# Design review: a nanobody against a glutaredoxin domain-containing protein

The target is a glutaredoxin domain-containing protein, and the sequence used may represent just one domain of it.

Target sequence: MTYVIYSKTGCHQCETAKNFAKARGIDHVVRMLGQDYELSELMDIAQMPVRQMPFIMKTDGQNLKPVGTLQNFMAEVNNA

Starting nanobody (VHH): DVQLVESGGGLVQPGGSLRLSCAASGFTSNIYAMGWFRQAPGKEREFIGAINLRNGRLWYAYSEKGRFTISRDNSKNTLYLQMNSLRPEDTAVYYCAALEYDEETRDFYDYWGQGTLVTVSS

The two are predicted to dock like this:
């Protein structure tokens, strides 16, 4: 299971998500708005509305599923 | 001004159906999506489903298992939520939302209705 952290510059919660993933040894990648993606691309694949950054998804290599907010991400990892 | 008004809530028996409406007005071109959320007593607000206003695609939460359907009447600027096979755990306040992204500032903005109560009980 790999998490995809959709991030942007100037985003404190995005840095929290990255640091949380690193500290927990969670397999993840970071995509930066304007460098790695545009919002329209993210909204096409998100499978839910994007309301804030970071927006987290997860993949098993075959399916991409939404996780949601930083809080959703931390809760999922803590309950795993 | 963005305005969202939910209606259609009420008391329904388990196994019943209910259709919620959300009348929307005042949208700017920056509104990218409309959707439904709900909040049961003592729980956080939960995503149900949404429509991407740019391409018409529908998004649903996994927990729905096909019981809920979102549709939109563009001529009336109204979003609907059809709920079937209702259960007591579906008891919640249901909120309509409009989601805005400002490309210039790269900031997100949410607009919410007042909510409509759905009670599923015998």

Numbering runs sequentially along each chain and follows no antibody scheme. The site on the target combines a helical patch (L39, S40, M43 and D44) with loop residues K8, T9, L33 and Q47 through M53. It offers hydrophobic side chains interspersed with polar and charged ones.

In the starting nanobody, Y32 of CDR1 rests on target M43, while W59 of CDR2 and framework F47 cover target M48 and P49. CDR3 spans target K8, L39 and R51, and framework F37 also meets R51. All structures and binding outcomes here are computed predictions, with no laboratory measurement behind them. Each round modifies the working design, meaning the best design so far, and is compared with it.

## Round 1: R57K and Y101D

Binder R57 in CDR2 only grazes target D44, while Y101 in CDR3 lies against target L39. With R57K and Y101D, the variant scores below the starting design and is dropped.

It has no reliably predicted placement on the target. Putting a carboxylate beside a leucine looks costlier than exchanging two positive residues, but the substitutions are not tested separately.

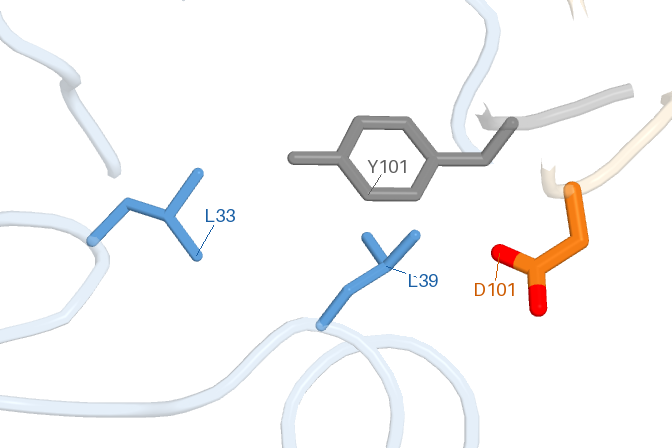
Y101D is overlaid on the earlier pose, with the old side chain gray, the new one orange and target L33 and L39 blue. In every panel, a dashed line is a polar contact in that particular model; the text follows the consensus of the predictions, so the two can differ.

## Round 2: L99I

L99I moves the branch point of a CDR3 side chain that touches target P49 and R51. The variant outperforms the starting design in silico and becomes the working design.

I99 keeps the R51 contact, and binder A33 takes up target P49. Binder T105 gains a backbone hydrogen bond to target K8, while F108 leaves target Q52 and picks up M43. The β-branched isoleucine may help by adjusting how the surrounding loops sit.

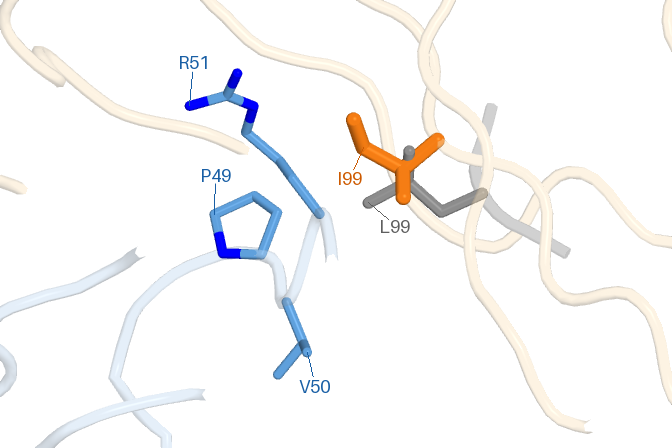
L99I is shown with target P49, V50 and R51.

## Round 3: R54E and D110Y

R54E reverses the charge of a CDR2 residue resting on target M43, and D110Y replaces the CDR3 aspartate that forms a salt bridge with target R51. Together they score far below the working design.

The model cannot place this variant with confidence. Tyrosine cannot reproduce the salt bridge, and the new glutamate might be repelled by target D44, so either change could be responsible.

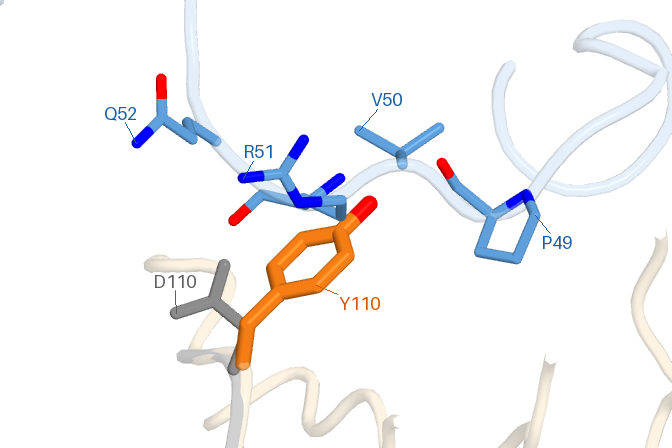
D110Y is overlaid on the earlier pose near target P49 through Q52.

## Round 4: Y32M

Binder Y32 in CDR1 lies against target M43 and hydrogen-bonds to the backbone of target V50. With Y32M alone, the design underperforms in silico by a wide margin.

No dependable complex emerges. Methionine retains hydrophobic character but has neither a rigid ring nor a hydroxyl, which suggests that this position needs more than nonpolar bulk.

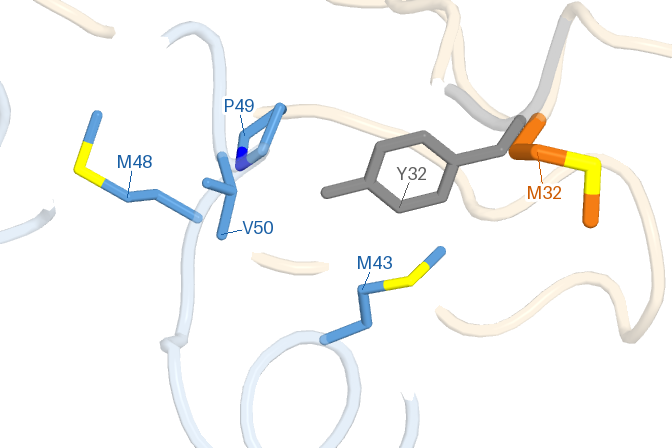
Y32M is set on the earlier pose beside target M43, P49 and V50.

## Round 5: Y101F and D110Y

In CDR3, Y101F removes the hydroxyl from the ring touching target L39, and D110Y replaces the charged partner of target R51. This pair scores far below the working design.

Its binding geometry is uncertain. D110Y is common to this round and round 3, making the lost salt bridge a reasonable suspect, although a cost from Y101F cannot be excluded.

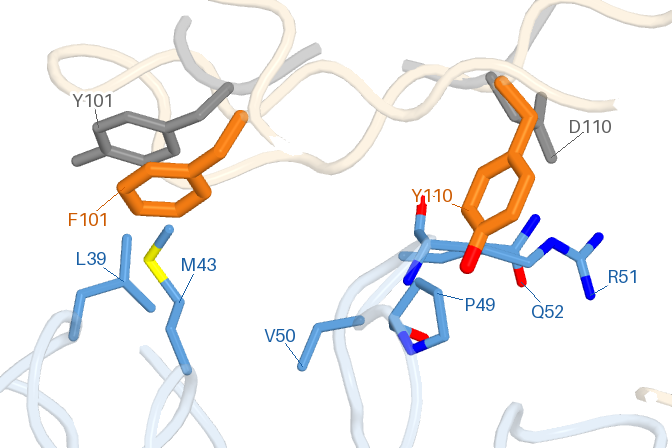
D110Y and Y101F are overlaid on the earlier pose with target L39, M43 and R51.

## Round 6: R57M and F108M

Methionine replaces both binder R57, which skims target D44, and F108, a CDR3 residue nestled among target L39, M43, V50 and R51. The result substantially underperforms the working design in silico.

The prediction yields no trustworthy contacts. A flexible chain may fill the space at position 108 less well than a flat ring, though the lost charge at position 57 could also matter.

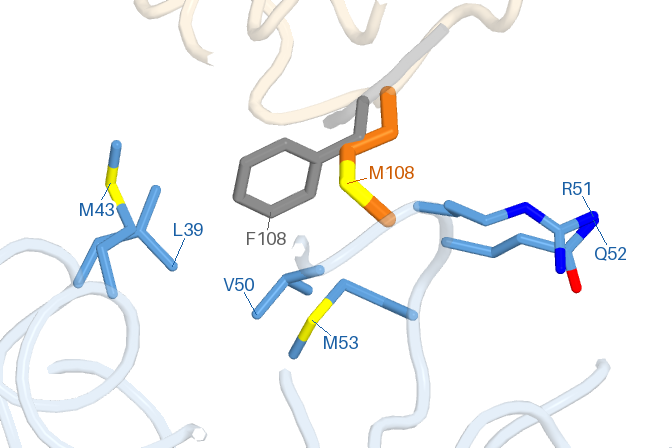
F108M is set on the earlier pose among target L39, M43, V50 and R51.

## Round 7: R106L and D107E

In CDR3, R106 makes a backbone hydrogen bond to target K8 and touches L33, while D107 forms a salt bridge with K8. The R106L and D107E variant scores above the working design, so both substitutions are carried forward with L99I.

L106 preserves the backbone bond and leans on target T9, but E107 only brushes K8. Binder T105 loses its bond to K8, and F37 leaves target R51. Leucine may fit better than arginine beside the positive K8, yet these contact changes, mostly losses, do not explain the gain.

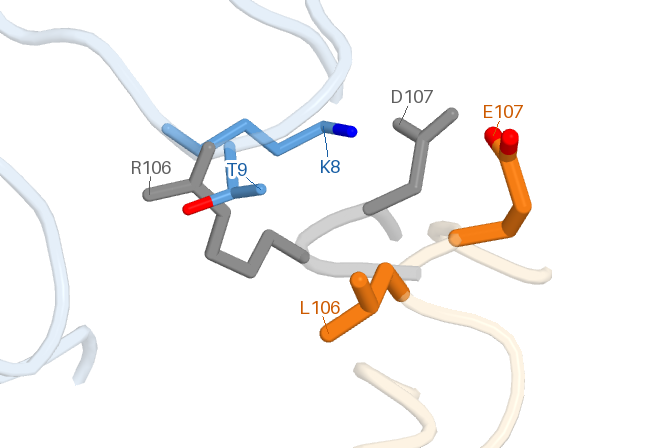
R106L and D107E appear with target K8 and T9, with the old binder overlaid on the new pose.

## Round 8: Y32H and Y101S

Binder Y32 now touches target L39 and M43 while bonding to the V50 backbone, and Y101 lies against target K8, L33 and L39. Introducing Y32H and Y101S gives a variant that scores far below the working design.

It finds no well-defined position on the target. Both replacements are smaller and more polar, so they probably cover the hydrophobic area around L39 less effectively.

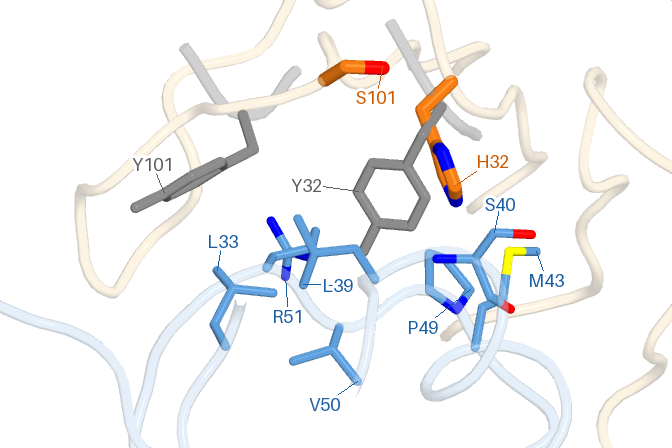
Y32H and Y101S are overlaid on the earlier pose near target L33, L39, M43 and V50.

## Round 9: Y32V and F108R

Y32V shortens the binder residue contacting target L39, M43 and V50. F108R puts a positive charge where the ring now meets target K8, L39, R51, Q52 and M53. In silico, the combination underperforms heavily.

The complex is not confidently modelled. Valine has no hydrogen-bonding side chain, and arginine would sit near two positive target residues, so both are plausible liabilities.

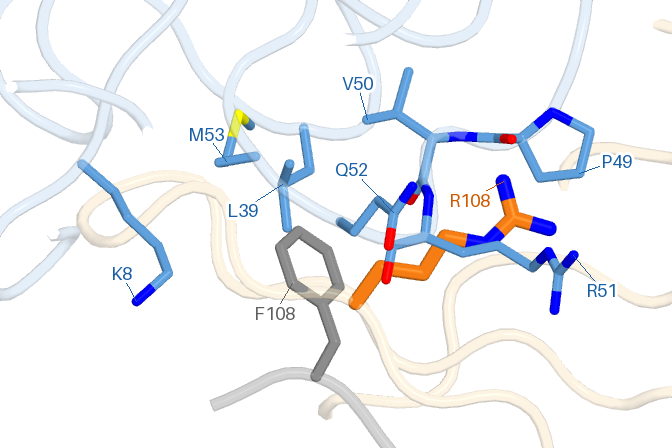
F108R is set on the earlier pose among target K8, L39, R51 and M53.

## Round 10: N52S

Binder N52 in CDR2 hydrogen-bonds to target S40, including its backbone, and to D44, and it also rests on M43. On its own, N52S scores far below the working design.

S52 holds no consistent contact with the target. With the rest of CDR2 unchanged, serine appears too short to reach the helix.

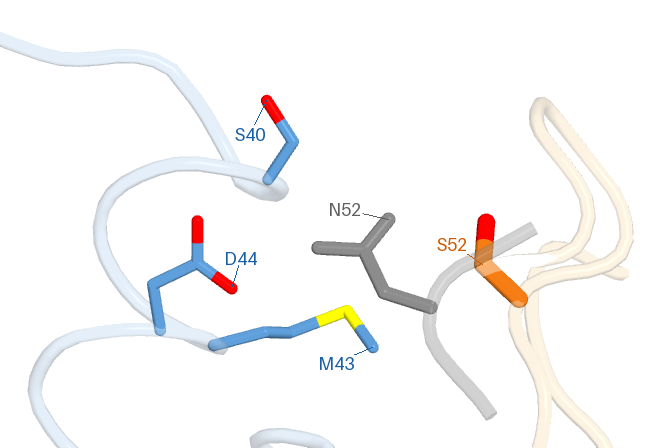
N52S is shown with target S40, M43 and D44.

## Round 11: I99Q and F108S

I99Q and F108S make two CDR3 positions polar: I99 lies along target R51, and F108 sits among target K8, L39 and R51 through M53. The variant falls far below the working design in silico.

No reliable arrangement is predicted. Losing nonpolar surface against L39 and the aliphatic stem of R51 is a likely cause, though each substitution's share is unknown.

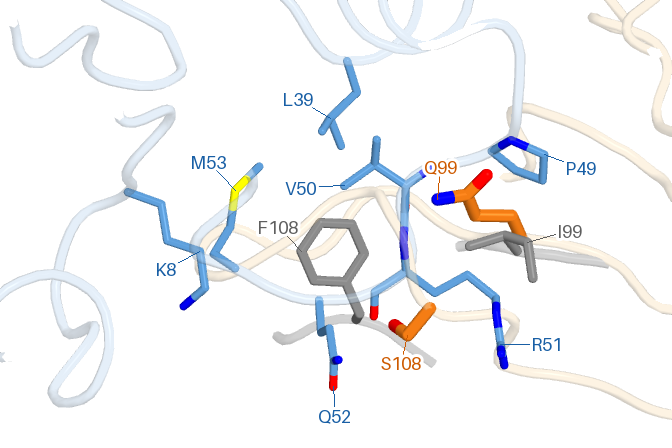
F108S and I99Q are overlaid on the earlier pose with target K8, L39, P49 and R51.

## Round 12: I51Q and F108Y

I51Q changes a CDR2 residue that scarcely reaches target M43, and F108Y adds a hydroxyl to the ring among target K8, L39 and R51 through M53. The pair underperforms sharply in silico.

Its placement is too uncertain to interpret. The hydroxyl may lack room or a partner, or glutamine may disturb a position that usually points into the nanobody's own core.

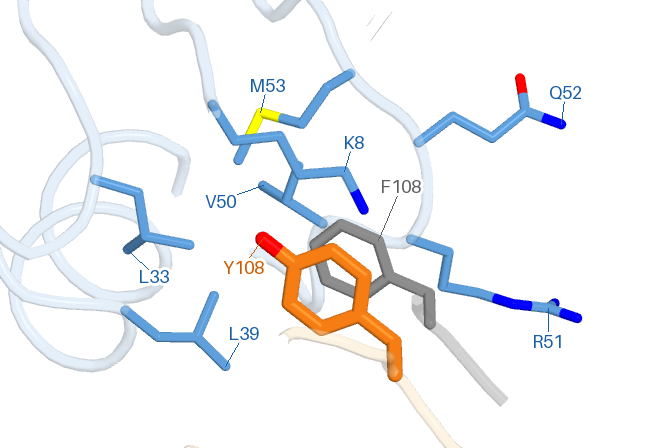
F108Y is shown among target K8, L33, L39, R51 and M53.

## Round 13: W59A

W59A removes a large CDR2 side chain that now covers target M43, D44 and Q47 and hydrogen-bonds to D44. This single substitution scores far below the working design.

The model settles on no convincing complex. In this background, alanine presumably cannot compensate for the lost indole surface and hydrogen bond.

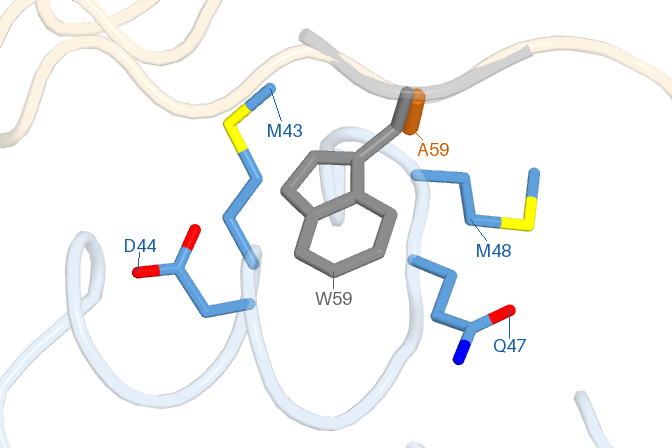
W59A is set on the earlier pose beside target M43, D44, Q47 and M48.

## Round 14: N52G and Y101L

N52G removes the binder side chain that bonds to target S40 and D44, and Y101L replaces the ring spanning target K8, L33 and L39. The variant underperforms the working design in silico.

G52 makes no lasting contact, and L101 retains only L39. Binder R57 gains a hydrogen bond to the target M43 backbone and I99 reaches P49, but these additions apparently do not offset the losses.

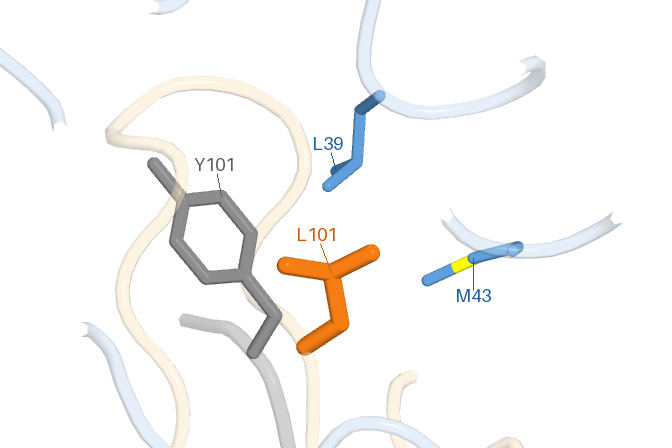
Y101L appears with target L39 and M43, with the old binder overlaid on the new pose.

## Round 15: N52S and W59A

N52S and W59A are now combined in CDR2, where N52 engages target S40, M43 and D44 and W59 engages M43, D44 and Q47. The double substitution scores above the working design and is carried forward.

S52 hydrogen-bonds to S40 and touches M43, while A59 meets M43 and Q47. Binder Y32 loses its M43 contact. Each substitution alone scores far below the same parent, so the benefit depends on the pairing. Perhaps shrinking both lets CDR2 settle closer to the helix, whereas shrinking one leaves a gap propped open by the other.

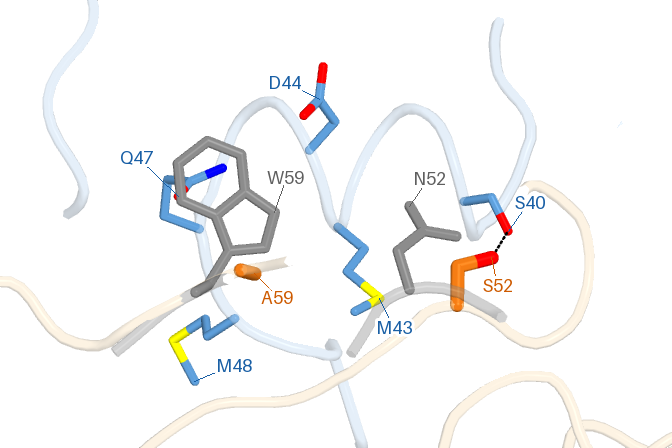
W59A and N52S are shown with target S40, M43, D44 and Q47.

## Round 16: A33S

A33S adds a hydroxyl to a small CDR1 side chain resting on target M43. The variant greatly underperforms the working design in silico and is set aside.

It cannot be positioned with confidence. A likely explanation is that the hydroxyl must shed water against a nonpolar surface without gaining a good partner.

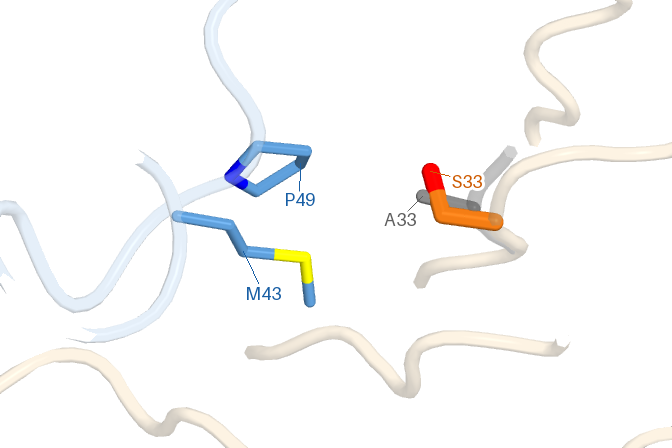
A33S is overlaid on the earlier pose near target M43 and P49.

## The final design

The best design comes from round 15 and carries N52S, W59A, L99I, R106L and D107E. It scores far above the starting design, and its predicted interface is moderately confident.

Final sequence: DVQLVESGGGLVQPGGSLRLSCAASGFTSNIYAMGWFRQAPGKEREFIGAISLRNGRLAYAYSEKGRFTISRDNSKNTLYLQMNSLRPEDTAVYYCAAIEYDEETLEFYDYWGQGTLVTVSS

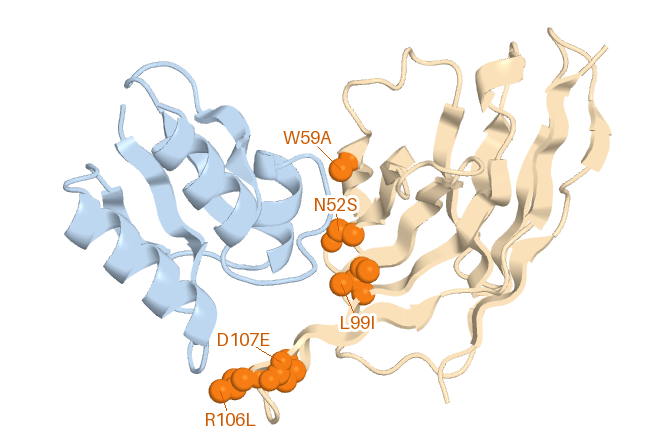
The whole final complex shows the target in pale blue, the binder in pale orange and the side chains that differ from the start as orange spheres.

## What this target wants from a binder

The predictions favor aromatic side chains around target L39, supplied by binder Y32, Y101 and F108. The case is clearest for Y32, which also bonds to the target V50 backbone and is tested alone. Every replacement of Y101 or F108 scores lower, but always alongside another substitution.

At target R51, the favored arrangement is isoleucine at binder position 99 for packing and aspartate at 110 for a salt bridge, although the aspartate's role is never isolated. Near target K8 and T9, binder L106 and E107 are favored as a pair, with the backbone hydrogen bond to K8 preserved.

Along the target helix, the predictions favor a small nonpolar residue at binder position 33 and the combination of S52 and A59. In that final model, binder R57 forms a salt bridge with target D44, and F47 and A50 cover target P49.

The predictions argue against putting polar residues on the hydrophobic contacts, removing the aromatic rings around target L39, or shrinking just one of binder positions 52 and 59.